# Editing a minibinder against a putative metal-binding protein

The target is a putative metal-binding protein from the Rhizobium/Agrobacterium group, possibly just one domain of it: MCYDRSSEADVTIFVCTNCRDASDGDLRPGVALIAALREATADKPLSVKPVTCLANCQKSPSAAFSHRTGWSYVFGHLSVESVEDIVTGAMMLADDERGFLPLRGRPACLRGNGMSARIPPFHHHEDMPV

The starting binder has 83 residues: QRYRNPRADLIVAHRDKKGQLYAAIAFSFFDSEEDMNEYPTLPYVVDKKGRLRPDPNYGGGEYEPLVTESMWARARRVARAAL

The predicted pose of the binder on its target:
Amino acid sequence: MCYDRSSEADVTIFVCTNCRDASDGDLRPGVALIAALREATADKPLSVKPVTCLANCQKSPSAAFSHRTGWSYVFGHLSVESVEDIVTGAMMLADDERGFLPLRGRPACLRGNGMSARIPPFHHHEDMPV
Amino acid sequence: QRYRNPRADLIVAHRDKKGQLYAAIAFSFFDSEEDMNEYPTLPYVVDKKGRLRPDPNYGGGEYEPLVTESMWARARRVARAAL
């Protein structure tokens, strides 16, 4: 029996499929990316889902790691060549007992210019900005 | 100096699955050698008196010297509020 573990995963990778390539507006690089991610995660406790747009098209292709109880992240400037690194980062997040993506061992594509947003756990206390 | 202009972006307290309280300092700085910003999030274990201890499993300790006294004060405040 094929058990679909992706429906119970703590981490879902959302891939923007409609954002156009910055250098070739006819390309939608997220389509190739989500196909590669689905293949690379078939035996892992990760969910991969399309979204039409993550509002990050200037950094296409974009994806988000959505964590049910921990930190969530948005990345851009991804590529099909980085699929194994993306999966490594998603597994690092899923495996972290603290619920965040560690910096140690994090692939370069998920740092610096690849980072678009980090989103705290839903249940958190925030220091009031005002 | 390589790492410039550290700025606190988000300082929060949250609990993990086991109920352990963390204070997290999410900040940014400019890396002049890579010509780009970097976005560390440093977790600190919060003890029962509200004191912050480094998480020994976190690999971003090289950026801890960039944490300002203002960031520490804010992290201690949010940690104590979350106790």

In the starting model, the binder's first strand pairs with the target's strand at His125 to Asp127. The binder's strands also cover target Trp71 and Arg118, and reach loops carrying target Arg98, Phe100 and Arg111, while its second helix lies against target His125 to Asp127. All structures and binding outcomes here are computed, not measured. Each candidate is made from, and compared with, the best design so far, the parent sequence.

## 1. Pro43→Leu/Asn57→Glu

According to the prediction, Pro43→Leu/Asn57→Glu makes the binder better at holding the target. In the third strand, leucine keeps proline's contact with target Phe100 and also reaches target Arg98. In a loop, the new glutamate forms a salt bridge with that arginine, which asparagine only grazed. Either edit could be responsible, and both are carried forward.

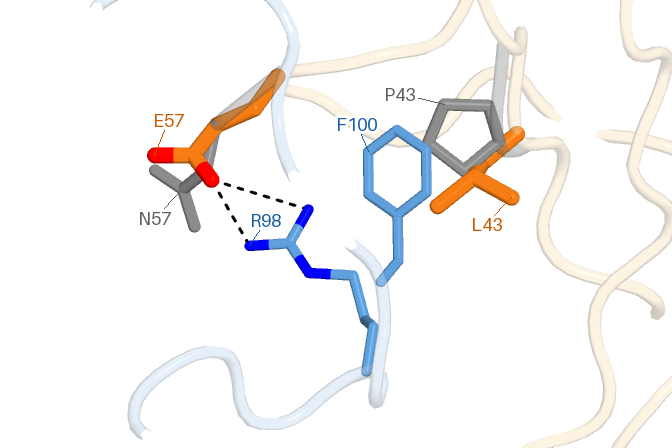
Pro43→Leu/Asn57→Glu beside target Arg98 and Phe100, with old side chains gray, new ones orange and target residues blue. The close-ups each come from a single predicted structure, whose polar contacts are dashed; the discussion ignores those that don't recur across predictions.

## 2. Tyr22→Arg

Tyr22→Arg leaves the predicted hold on the target looser. Both side chains lie against target Arg98 from the second strand, but arginine brings a like charge close, probably at a cost. The first strand's pairing also shifts, with binder Ala13 bonding to target His124 instead of His125.

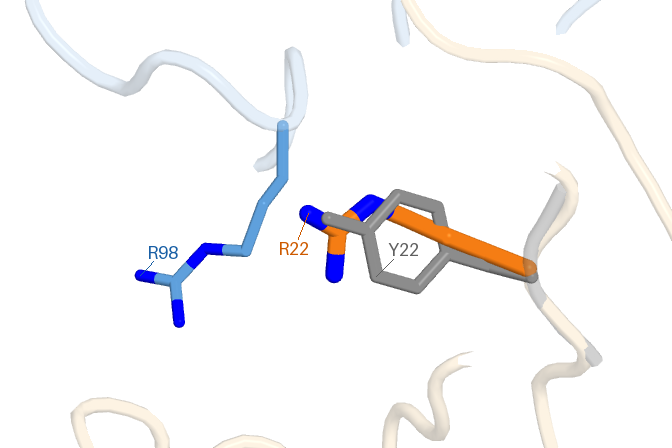
Tyr22→Arg next to target Arg98.

## 3. Ala26→Glu/Phe27→Trp/Tyr39→Gln/Ala82→Leu

With Ala26→Glu/Phe27→Trp/Tyr39→Gln/Ala82→Leu, the binder is expected to bind more loosely. Binder Glu26 gains contact with target Trp71 and a salt bridge to Arg118, and binder Gln39 hydrogen-bonds to the backbone of target Gly112. Binder Trp27 and Leu82 keep their predecessors' contacts, while Ala24 loses target Trp71. These mostly attractive changes do not explain the decline, and no single edit can be blamed.

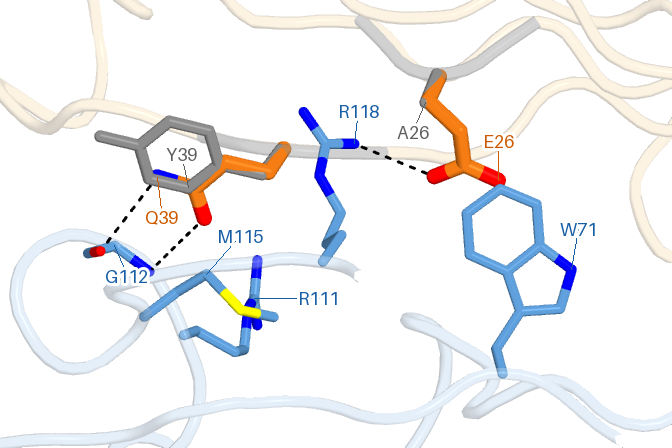
Tyr39→Gln and Ala26→Glu among target Trp71, Arg111, Gly112, Met115 and Arg118.

## 4. Ala26→Leu

Against the target, the Ala26→Leu variant is predicted to perform far worse than the parent sequence. Alanine, in the second strand, only brushes target Arg118. With leucine there is no reliable model of the complex, so there are no contacts to explain the loss.

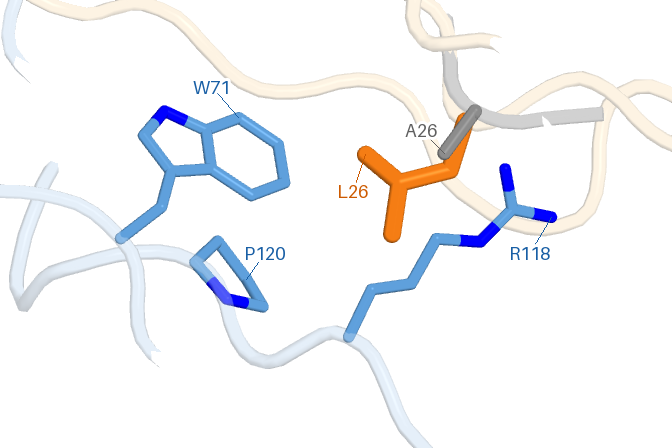
Ala26→Leu near target Trp71, Arg118 and Pro120.

## 5. Ile11→Val/Ala26→Leu/Asn37→Arg/Tyr58→Ala

With Ile11→Val/Ala26→Leu/Asn37→Arg/Tyr58→Ala in place, modelled binding is stronger. Binder Val11 makes a backbone hydrogen bond to target Asp127, where isoleucine had only a glancing contact. Binder Leu26 now rests against target Trp71 and Arg118, while position 37 stays peripheral.

Binder Tyr58 lay across target Arg98, Phe100 and Pro102. Alanine keeps Phe100 and pairs its backbone with target Leu103 and Arg104, perhaps because a smaller side chain lets the loops approach. Leucine at 26 failed alone, so its effect evidently depends on the accompanying edits. All four enter the parent sequence.

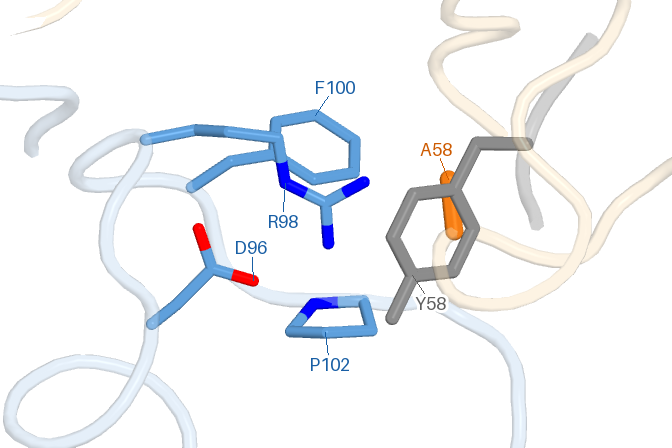
Tyr58→Ala beside target Asp96, Arg98, Phe100 and Pro102.

## 6. His14→Val

The computed verdict on His14→Val is strongly unfavorable. This first-strand histidine hydrogen-bonds to target Trp71 and nestles among Trp71, Pro121 and His124. Valine is shorter and has no polar side-chain atoms, which may be why the variant finds no convincing placement on the target.

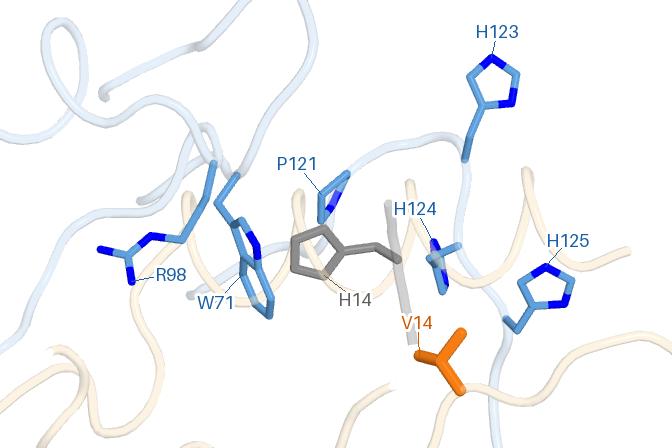
His14→Val, laid onto the earlier design's pose, near target Trp71, Pro121 and His124.

## 7. Phe27→Ser

The prediction has Phe27→Ser making the binder much worse at holding the target. The backbone hydrogen bond from this second-strand position to target Arg118 survives. Elsewhere, binder His14, Met36 and Tyr39 lose packing against target His124, Gly112 and Arg118, respectively. I suspect the ring supports the binder's own structure, holding other residues in position.

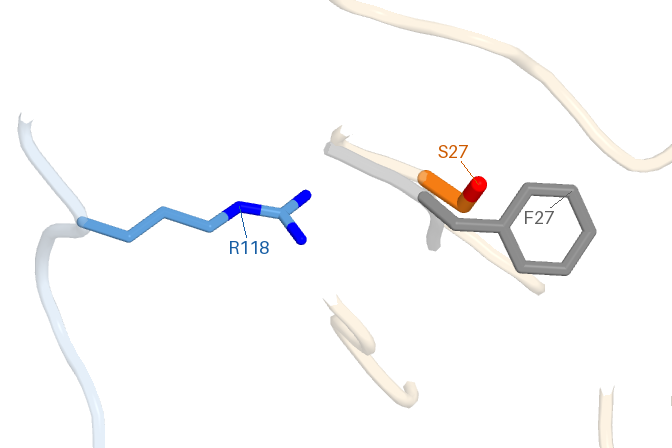
Phe27→Ser beside target Arg118.

## 8. Tyr39→Gln

Tyr39→Gln leaves the modelled grip far looser. In the third strand, glutamine retains the backbone hydrogen bond to target Arg118 but loses tyrosine's packing against Met115 and Arg118. New contacts at target Asp10 and Arg98 do not compensate. A broad aromatic face seems to suit this patch, and the same edit may have contributed to candidate 3's decline.

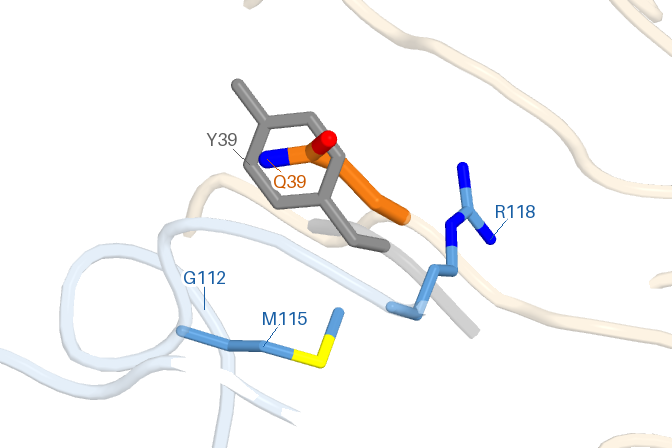
Tyr39→Gln near target Gly112, Met115 and Arg118.

## 9. Leu26→His

With Leu26→His, the binder is expected to bind much more loosely. Histidine touches target Trp71 and Arg118 just as leucine does, but binder Val12, Met36 and Thr41 lose contacts while others appear. A rigid, polar ring may fit this space less well than leucine.

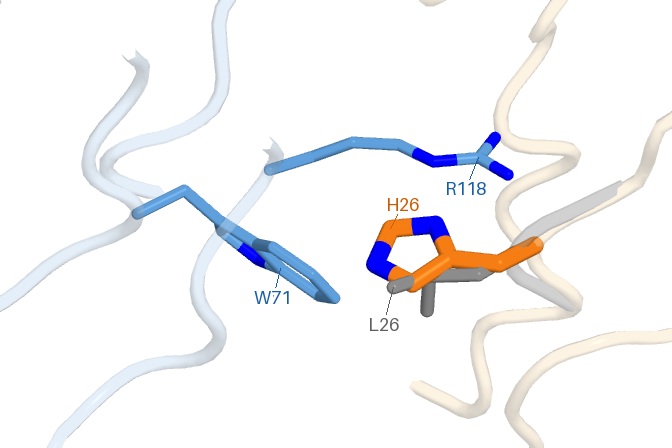
Leu26→His against target Trp71 and Arg118.

## 10. Lys17→Glu

The Lys17→Glu variant is predicted to perform on par with the parent sequence. The loop lysine hardly reaches target Glu97, whereas glutamate forms a salt bridge with target Arg68 and touches Thr69. Water may compete for this charge pair, leaving little net gain. The parent sequence keeps lysine.

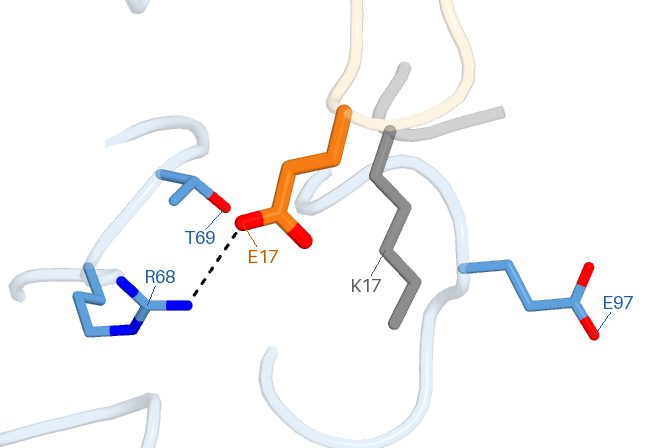
Lys17→Glu near target Arg68, Thr69 and Glu97.

## 11. Ala13→Val

With Ala13→Val in place, computed binding is weaker. Both residues pair their backbone with target His125, so the contacts do not explain the difference. Valine generally suits strands, but its branch may crowd this spot.

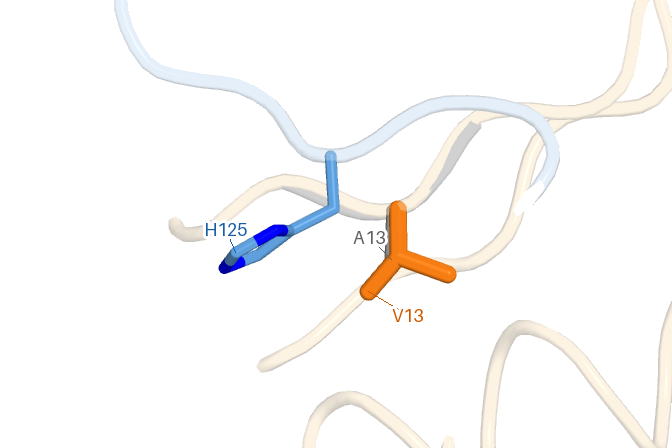
Ala13→Val beside target His125.

## 12. Arg74→His

For Arg74→His, the predicted effect on binding is unfavorable. Arginine reaches from the second helix to form a salt bridge with target Asp127. Histidine, shorter and mostly uncharged, makes no lasting contact, and binder Val78 loses target His125. Both reach and charge probably matter here.

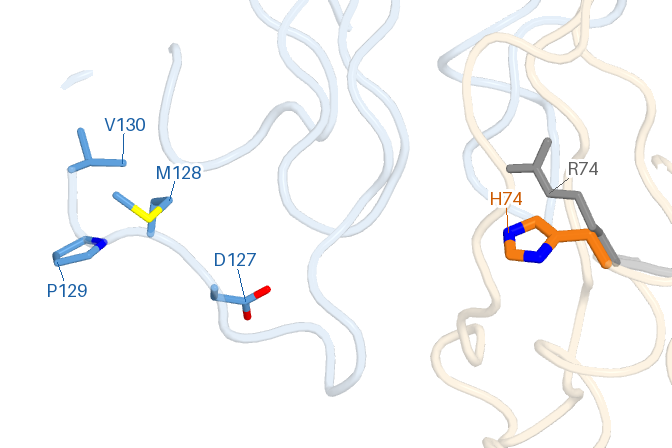
Arg74→His near target Asp127, Met128, Pro129 and Val130.

## 13. Glu33→Asp/Ala58→Gly

According to the model, Glu33→Asp/Ala58→Gly makes the binder far worse at holding the target. Loop position 33 has no persistent target contact with either residue. Glycine at 58 loses alanine's packing on target Phe100 and its backbone bonds to Leu103 and Arg104, and binder Pro56 also releases target Arg104. A more flexible loop is the likelier cause, though the edits are not separated.

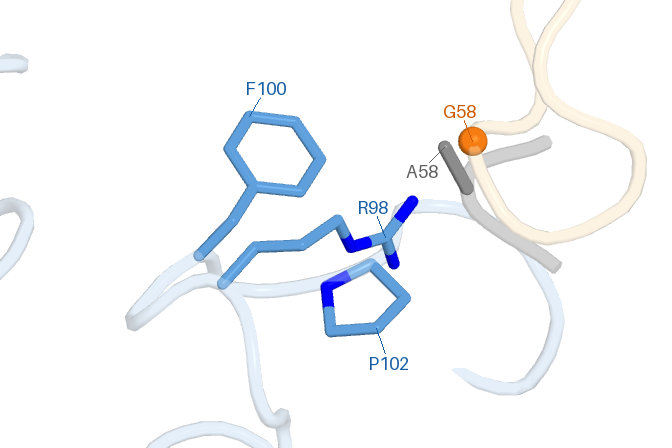
Ala58→Gly beside target Arg98, Phe100 and Pro102.

## 14. Leu26→Phe

Leu26→Phe leaves the predicted hold much looser. Phenylalanine keeps target Trp71 and Arg118, adds Pro120 and makes a backbone hydrogen bond to Arg118, so the contacts alone would suggest a gain. Since histidine also fares badly, ring shape may be more of a problem here than polarity.

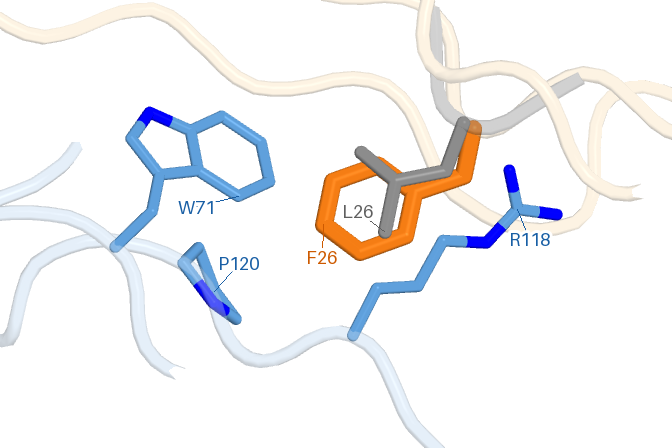
Leu26→Phe among target Trp71, Arg118 and Pro120.

## 15. Glu38→Lys

With Glu38→Lys, binding is expected to be far looser. The third-strand glutamate forms a salt bridge with target Arg111, and the lysine variant gives no dependable bound structure. Reversing the charge presumably turns attraction into repulsion.

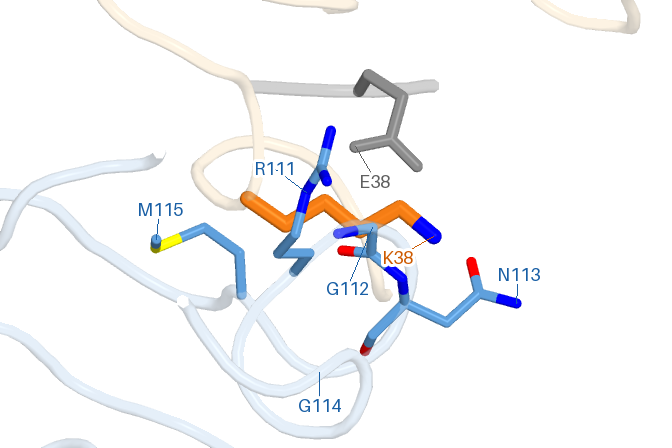
Glu38→Lys, laid onto the earlier design's pose, near target Arg111, Gly112 and Met115.

## 16. Val11→Ile/Ala58→Tyr

The Val11→Ile/Ala58→Tyr variant is predicted to perform far worse than the parent sequence. Restoring these starting residues enlarges two positions whose backbones pair with the target, at Asp127 and at Leu103 and Arg104, and no trustworthy complex emerges. The variant differs from candidate 4 only by binder Arg37, so that arginine alone does not rescue Leu26. Binder Val11, Ala58 or both appear necessary.

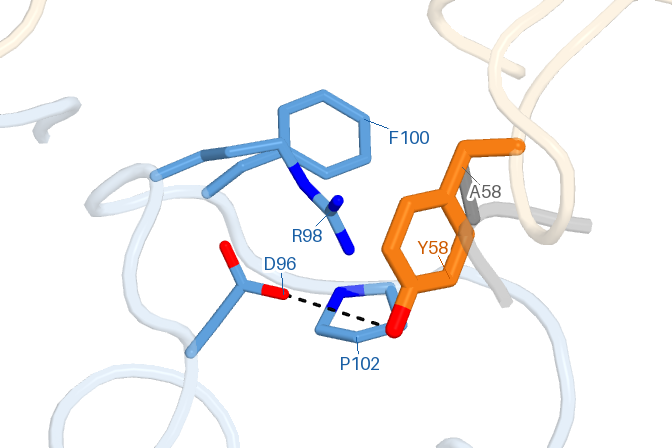
Ala58→Tyr beside target Asp96, Arg98, Phe100 and Pro102.

## 17. Glu57→Gln

With Glu57→Gln in place, modelled binding is about the same. In this parent sequence the glutamate no longer bridges to target Arg98, and both residues merely skim Arg98, Pro102 and Arg104. That probably explains why the charge is dispensable. Binder Pro56 loses its backbone bond to target Arg104 without evident cost, and glutamate stays.

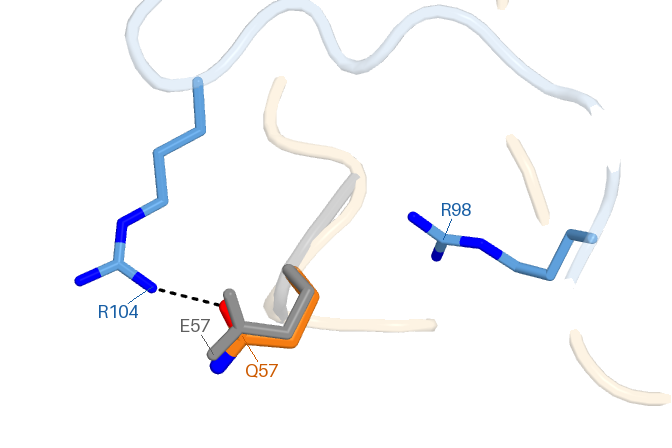
Glu57→Gln near target Arg98 and Arg104.

## 18. Leu10→Ser

The computed verdict on Leu10→Ser is favorable. In the first strand, leucine's contact with target Pro120 gives way to a hydrogen bond from serine to target Glu126. A small hydroxyl-bearing side chain plausibly suits the neighboring carboxylate better than a bulky nonpolar one. The edit is kept.

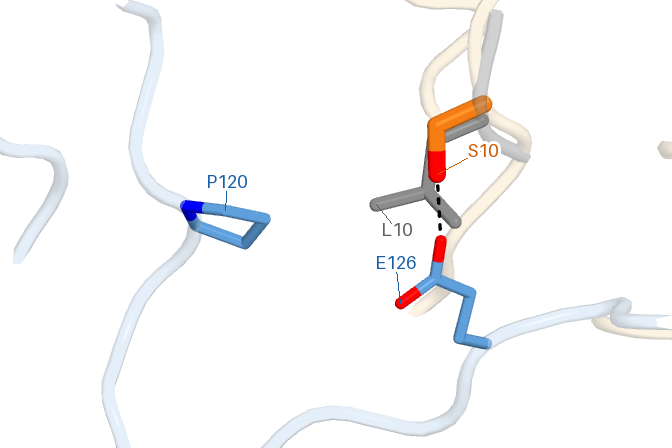
Leu10→Ser near target Pro120 and Glu126.

## The resulting design

Candidate 18 is the best overall, predicted to bind far better than the starting design, with a confidently modelled interface. It carries Leu10→Ser/Ile11→Val/Ala26→Leu/Asn37→Arg/Pro43→Leu/Asn57→Glu/Tyr58→Ala.

Its sequence is: QRYRNPRADSVVAHRDKKGQLYAAILFSFFDSEEDMREYPTLLYVVDKKGRLRPDPEAGGGEYEPLVTESMWARARRVARAAL

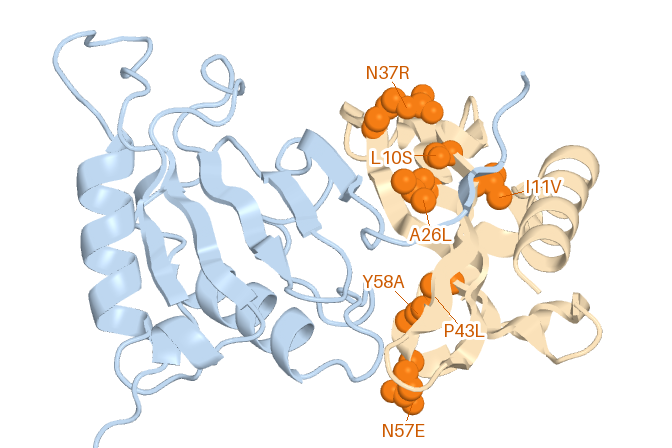
The whole final complex, with the target pale blue, the binder pale orange and side chains that differ from the start as orange spheres.

## What this target wants from a binder

The predictions favor a first strand paired with target His125 to Asp127, with serine at binder position 10 for target Glu126 and alanine over valine at 13. Around target Trp71 and Arg118, they favor a hydrogen-bonding histidine at binder position 14, aromatic residues at 27 and 39, and leucine at 26. That leucine succeeds only in designs that also carry Val11 and Ala58, the latter allowing backbone pairing with the target's Leu103 loop.

They also favor complementary charges, with binder Glu38 facing target Arg111 and binder Arg74 facing target Asp127. Binder Tyr22 and Leu43 cover target Arg98, with the leucine also reaching Phe100. Binder positions 17 and 57 tolerate the charge changes tried.

The changes to avoid are positive charges at binder positions 22 and 38, rings at 26, loss of the rings at 14, 27 or 39, and probably glycine at 58. Extra contacts alone are a poor guide, since several candidates gain them and are still predicted to bind worse.